# Designing a minibinder against maltose O-acetyltransferase

The target was maltose O-acetyltransferase from Polynucleobacter victoriensis, possibly just one domain of it.

Target sequence: MFVYKKLLNIPIGKQSIIWAGNKFNDVSSLSIADNVIIGPNNVFLIRGGLKIGNNVNVSGFSFFISQAHDVNDPMGHTSLSEIVIKDDAWVATNSTILPGVTIGKGAVVCAGAVVTKSVDDYAVVAGNPAVKIKERCPRIDYRLNDVSGIKWL

Starting binder sequence: DDVYIMSEERRQELERVLREMLENGEIDPADLKGGVEAEVRQMIAMALDSGIDEETIRRTVRAYIEYLKQ

Co-folded model of the target and the binder:
């Protein structure tokens, strides 16, 4: 188990792994469910929160931004808008997820994508701004980091 | 509340990236008013420390600024 769960008091589910090199500016509203892989070297600017469902793969080198300076607020306040990544989703490398985006169940964010709007369940999105390019098969038969077959573990 | 201590080398790298984006028109100086400049600087600094490639950093900064203008 990585240091995140114990020293930072982050709710992290069973069989979830966070690789090295990730940078978080705020973990107070971060939650990670079961069987999640957070790959290396992501940047999390998440004062607005980040909720990661079960069986999610975050490949690495990506940005998650749930906070923004509200330039239209006469008081100049920071707006906060949670990012939600639902079960079975896959966020590939070098992508950017902007505030308030929900990545739907089983959705795929292709490498290098800039996601400005929520992604439907099982959609595969790519590009800048990201647009749907196809649908993923809704049957997801794998479980990330599943060690249930290791009898003594 | 975002105290981020960085080496002088990292600071110079951040300054170079930001300067280049401003000089080549990738971002408009007027869009960095208020707290936006501090946010963008934090974004670049954290990404450089994470080893994210410069193309991805610049793409994200541009996307964030465009998001703010909506």
């Amino acid at each position: 188990m990585f240091v995140y769960k114990k020293l930072l008091n982050i709710p992290i589910g069973k069989q979830s792994i966070i690789w090295a090199g990730n940078k978080f500016n705020d973990v107070s509203s971060l939650s990670i469910a079961d069987n999640v892989i957070i790959g290396p070297n992501n940047v999390f600017l998440i004062r607005g929160g980040l909720k990661i469902g079960n069986n999610v793969n975050v490949s690495g080198f990506s940005f998650f931004i749930s906070q923004a300076h509200d330039v239209n607020d006469p008081m100049g306040h920071t707006s906060l808008s949670e990012i939600v990544i639902k079960d079975d989703a896959w966020v590939a490398t070098n992508s950017t997820i902007l505030p308030g985006v929900t990545i739907g169940k089983g959705a795929v964010v292709c490498a290098g994508a800039v996601v400005t709007k929520s992604v439907d369940d099982y959609a595969v999105v790519a590009g800048n701004p990201a647009v749907k390019i196809k649908e993923r098969c809704p049957r997801i038969d794998y479980r990330l980091n599943d060690v249930s077959g290791i009898k003594w573990l | 509340d975002d105290v981020y201590i960085m080496s002088e080398e990292r600071r110079q790298e951040l300054e170079r990236v930001l300067r280049e984006m401003l000089e080549n028109g990738e971002i408009d100086p007027a869009d960095l008013k208020g707290g936006v400049e501090a946010e963008v600087r934090q974004m670049i600094a954290m990404a450089l420390d994470s080893g994210i490639d410069e193309e991805t950093i610049r793409r994200t900064v541009r996307a964030y600024i465009e998001y703010l203008k909506q």

All structures and effects described here are model predictions, and none has been checked by experiment.

## Helices 2 and 3 and the loop between them

Trial 1 made the binder substitutions E39R/M43F/M46F/I52V. In helix 2, E39 hydrogen-bonded to the backbone of target H69, M43 packed against target L45, F63 and I65, and M46 against target K23, F24, N25, V43 and L45. Loop residue I52 lay on target V43, F61 and F63. Predicted affinity fell sharply, and the variant could not be docked with confidence. Rigid rings may have fitted poorly where flexible methionines had been, although the charge reversal or the shorter valine could also have been responsible.

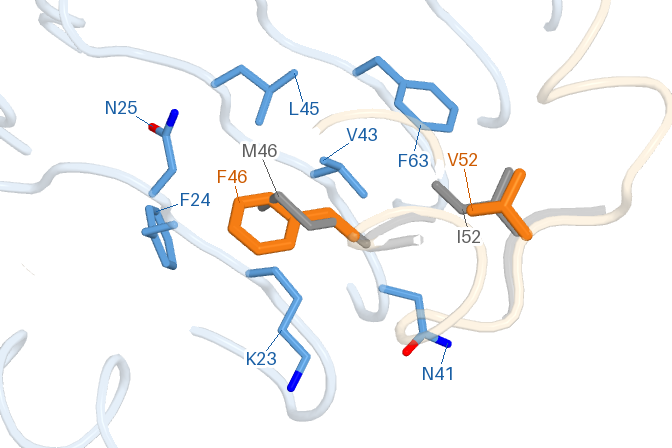
M46F and I52V near target K23, F24, V43, L45 and F63, with old side chains in gray, new ones in orange and target residues in blue. Throughout, dashed lines are the polar contacts of just the one model drawn; the text follows the consensus of the predictions, so the two can differ.

Trial 2 introduced D2E/I57A/A63R. D2 had no lasting target contact, while in helix 3, I57 grazed target F63 and A63 grazed target L98 and V114. The result was a large fall in predicted affinity, with no reliable binding mode. A light contact does not guarantee spare room: arginine may have crowded that nonpolar surface, or losing I57 may have loosened the binder's fold.

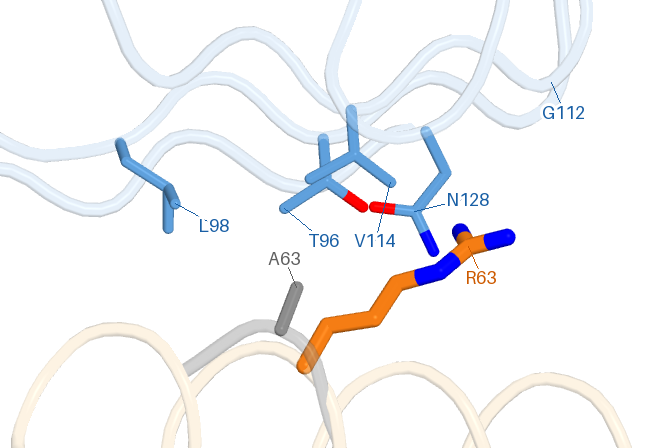
A63R near target T96, L98 and V114.

Trial 3 combined G51A/I57M/R59N/T60D. G51 and I57 lightly touched target F61 and F63, respectively. R59 hydrogen-bonded to the backbone of target N94 and G112, and T60 packed on target F63 and hydrogen-bonded to target T96. Predicted affinity fell steeply, and the binder's placement became uncertain. Asparagine probably lacked arginine's reach, and aspartate would have put a charge against an aromatic ring.

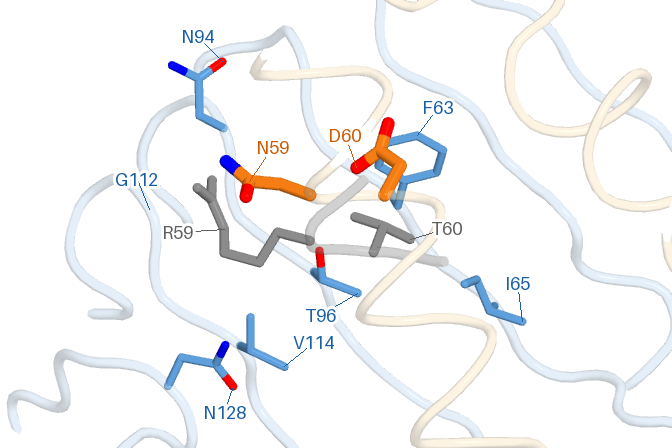
R59N and T60D, overlaid on the earlier design's pose, near target F63, N94, T96 and G112.

In trial 4 the substitutions were D49E/I52A/T60L/Y67W. D49 brushed target K23, I52 and T60 flanked target F63, and Y67 rested on target A68, L98 and P99. Predicted affinity fell a long way, and no trustworthy complex emerged. Alanine would have given up much of I52's packing and leucine could not make T60's hydrogen bond, though neither effect was isolated.

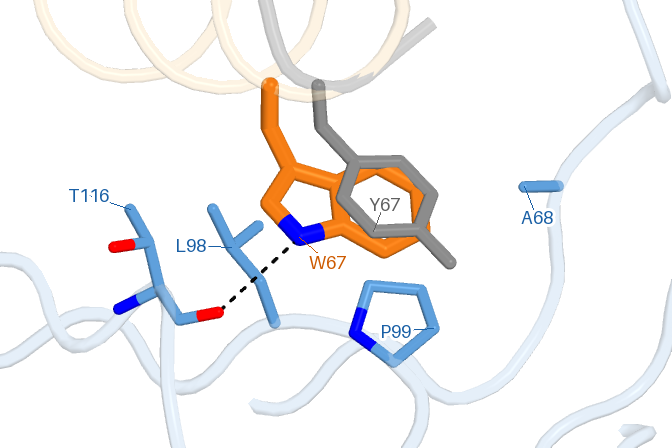
Y67W near target A68, L98 and P99.

## Helix 2 and its neighbors

Trial 5 tested G35H/Q42D. G35 only just reached target H69, and Q42 packed on target L45. Predicted affinity was essentially unchanged, so the starting sequence remained the working design. H35 packed on target H69, but D42 made no stable contact, and binder V36 and E39 lost interactions with that histidine. Gains and losses may have canceled.

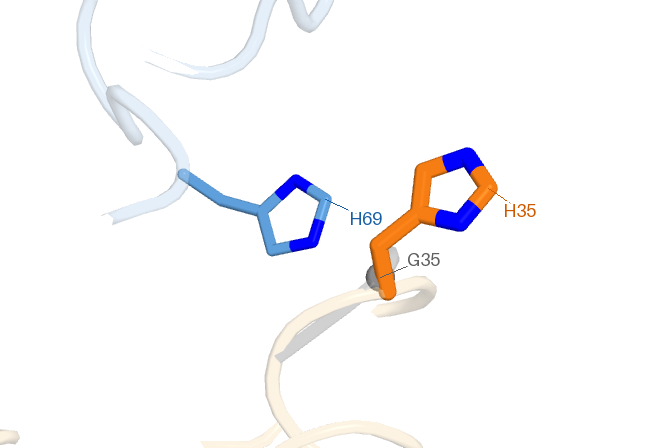
G35H beside target H69.

Trial 6 paired Q42K/Q70Y, changing the glutamine on target L45 and the C-terminal residue, which had no persistent contact. Predicted affinity fell. K42 left target L45 and merely skimmed target N25, while Y70 found no partner. New hydrogen bonds elsewhere, to target N41 and N94, did not compensate. Lysine's positive charge was plausibly unwelcome near target R47.

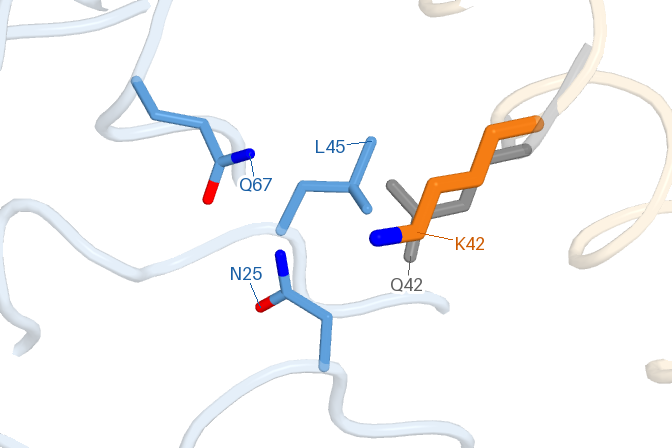
Q42K near target N25, L45 and Q67.

Trial 7 made M43I/A47G. M43 had spanned target L45, F63 and I65, and A47 had packed on target F63. Predicted affinity rose, and this became the working design. I43 kept target F63 and I65, while G47 barely met the surface. Binder I57 now packed on target F63, and binder D53 and T56 hydrogen-bonded to target N94. More compact residues may have let helix 3 settle closer, outweighing glycine's usual cost in a helix.

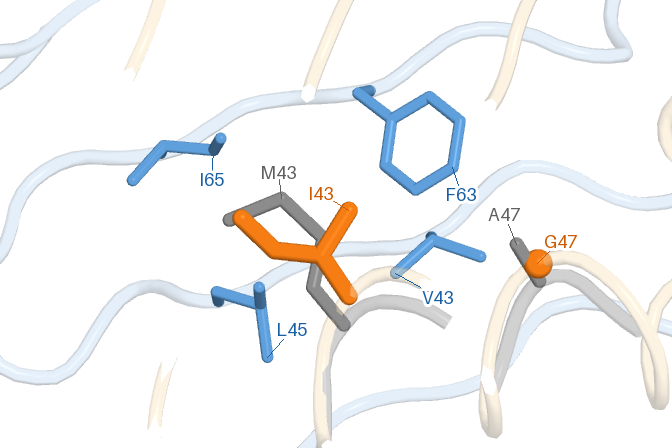
M43I and A47G near target V43, L45, F63 and I65.

## Around target F63 and A68

Trial 8 altered helix 3 with T60Y/Y67S/L68Q. T60 sat against target F63 and T96, Y67 against target A68 and P99, and L68 against target A68. A large fall in predicted affinity followed, leaving the binding mode unresolved. Tyrosine was probably too big for the threonine's place, and the other substitutions traded hydrophobic packing for polar groups.

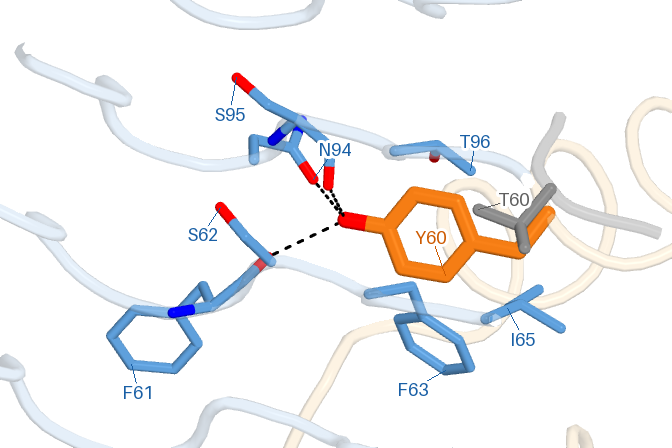
T60Y near target F63, I65 and T96.

Trial 9 introduced D2Y/G47F/I52F. D2 grazed target N25 and R47, G47 grazed target V43 and F63, and I52 packed on target V43, F61 and F63. Predicted affinity fell heavily, with no dependable model of the complex. The phenylalanines may have overfilled the space around target F63, since a hydrophobic surface rewards only side chains that fit.

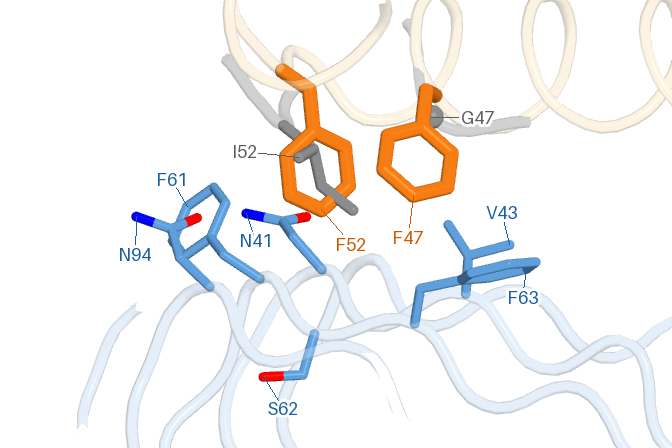
I52F and G47F near target V43, F61 and F63.

## The polar rim

Trial 10 combined Q42E/S50A/T56N. Q42 lay on target L45, S50 hydrogen-bonded to the backbone of target G21 and packed on target N41, and T56 contacted target F63 and N94. Predicted affinity rose, and all three substitutions entered the working design. E42 kept its packing while adding hydrogen bonds to target N25 and Q67 and a salt bridge to target R47. A50 hydrogen-bonded to target N41 through its own backbone, and N56 retained a hydrogen bond to target N94. Binder E39 also gained a hydrogen bond to target Q67. The network around E42 was an attractive explanation, but its share of the gain was unknown.

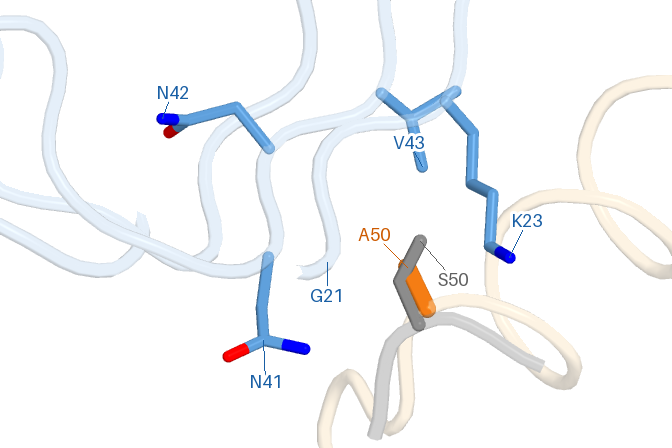
S50A near target G21, K23 and N41.

Trial 11 made E39D/N56Y/E66A/L68V. E39 hydrogen-bonded to target Q67 and H69, N56 to target N94, and L68 packed on target A68, while E66 had no regular partner. Predicted affinity rose, making this the working design. D39 kept its hydrogen bonds, Y56 packed on target N94 without one, and A66 stayed out of contact. V68 and binder V36 packed on target V71, and binder V36 and Y64 gained contacts with target H69. Shorter side chains may have allowed a snugger fit against that target loop.

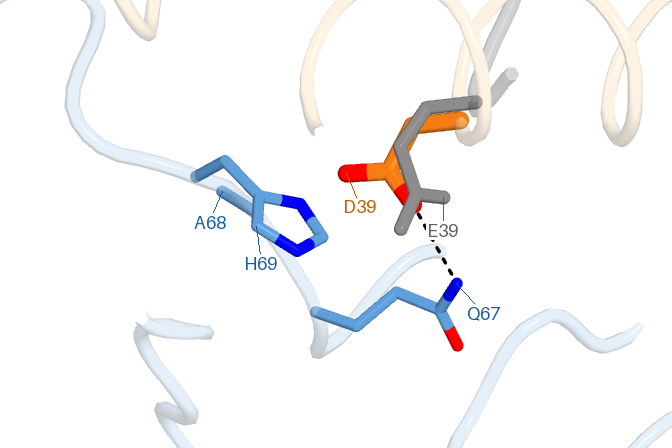
E39D near target Q67, A68 and H69.

Trial 12 tested Y56N/R59K. Y56 packed on target N94, and R59 hydrogen-bonded to target T96 and the backbone of target N94 and G112. Predicted affinity held about level, and the working design was kept. N56 still packed on target N94, and K59 preserved the backbone bonds but lost target T96. A long, positively charged donor seemed sufficient at binder position 59, and the tyrosine at 56 appeared dispensable.

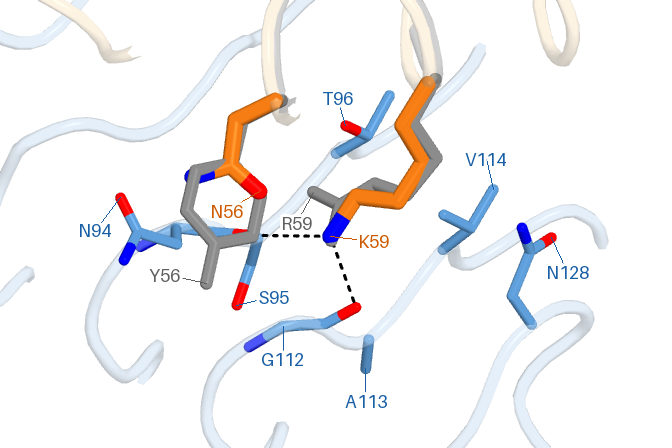
R59K and Y56N near target N94, T96, G112 and V114.

## Around target L45 and Q67

In trial 13, I43Y/Y56L replaced the isoleucine on target L45, F63 and I65 and the tyrosine on target N94. Predicted affinity fell. L56 still packed on target N94. Y43 hydrogen-bonded to the backbone of target Q67 but lost target F63, and binder D39 lost its bond to target Q67. The new hydrogen bond probably did not repay the disturbed packing, although L56 may have contributed to the fall.

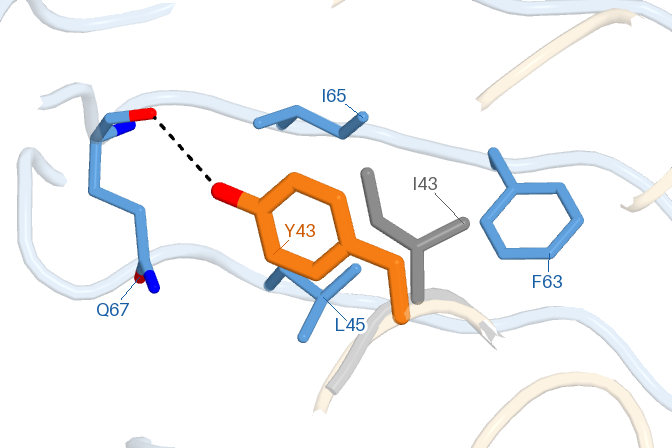
I43Y near target L45, F63, I65 and Q67.

Trial 14 made E42D/A45K. E42 engaged target N25, L45, R47 and Q67, whereas binder A45 had no steady contact. Predicted affinity hardly moved, and neither substitution was adopted. D42 only brushed target L45, and K45 found no partner. The contacts did not explain this tolerance, which cautioned against treating the E42 salt bridge as essential.

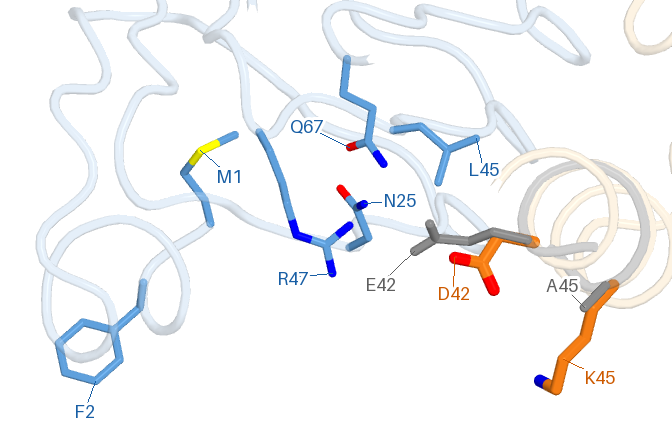
E42D and A45K near target N25, L45, R47 and Q67.

Trial 15 introduced D2F/V36L/I43E/D49F. D2 grazed target Y4, V36 packed on target H69 and V71, I43 lay on target L45, F63 and I65, and D49 formed a salt bridge with target K23. Predicted affinity fell sharply, and the binder could not be placed reliably. Burying a carboxylate among hydrophobic residues was a likely cause, perhaps compounded by removing the charge at position 49.

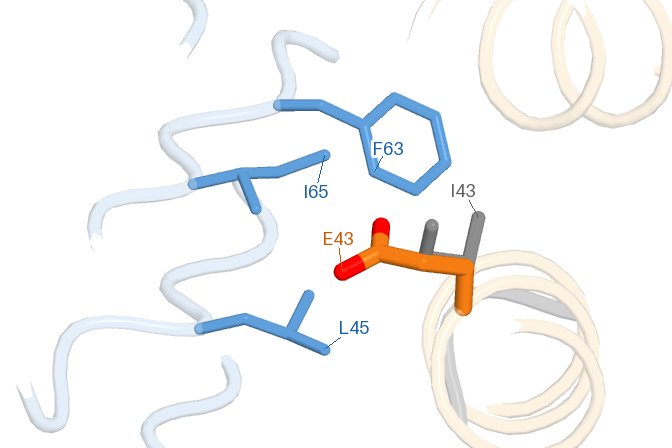
I43E, overlaid on the earlier design's pose, near target L45, F63 and I65.

Trial 16 paired E42W/K69I. E42 bridged target N25, R47 and Q67 while resting on target L45, and K69 lightly touched target V71. Predicted affinity fell. W42 kept only the packing on target L45, and I69 made no lasting contact. Because aspartate had lost the same polar bonds harmlessly, tryptophan's bulk, the missing negative charge or K69I was the likelier cause.

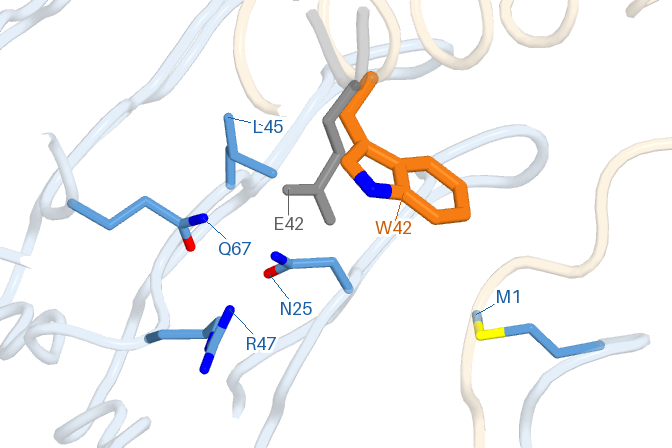
E42W near target N25, L45, R47 and Q67.

## What the target wants from a binder

The best design came from trial 11 and carried E39D/Q42E/M43I/A47G/S50A/T56Y/E66A/L68V. Its predicted affinity was far above that of the starting binder, and its interface was modelled with confidence.

Final binder sequence: DDVYIMSEERRQELERVLREMLENGEIDPADLKGGVEADVREIIAMGLDAGIDEEYIRRTVRAYIAYVKQ

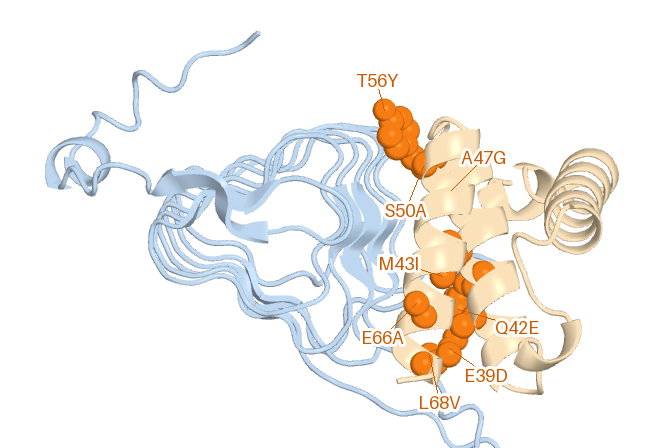
The whole final complex, with the target in pale blue, the binder in pale orange and side chains that differ from the start as orange spheres.

The predictions favored close-fitting, nonaromatic side chains over the target's V43, L45, F61, F63 and I65. Binder I43, M46, I52 and I57 covered this patch, with very little bulk at position 47 and a threonine at 60 that both packed and hydrogen-bonded to target T96. Binder V36, Y64, Y67 and V68 extended the packing toward target A68, H69, V71 and P99.

Around the rim, the predictions favored acidic binder residues: 39 facing target Q67 and H69, 42 near target R47, and 49 beside target K23. Arginine or lysine at 59 suited the target backbone at N94 and G112, and position 56 accepted asparagine or tyrosine.

Because substitutions always came in groups, the warnings were inferences. The predictions argued against aromatic rings at binder positions 43, 46, 47, 52 and 60, negative charge at 43 or 60, lysine or tryptophan at 42, and shrinking I52 or Y67.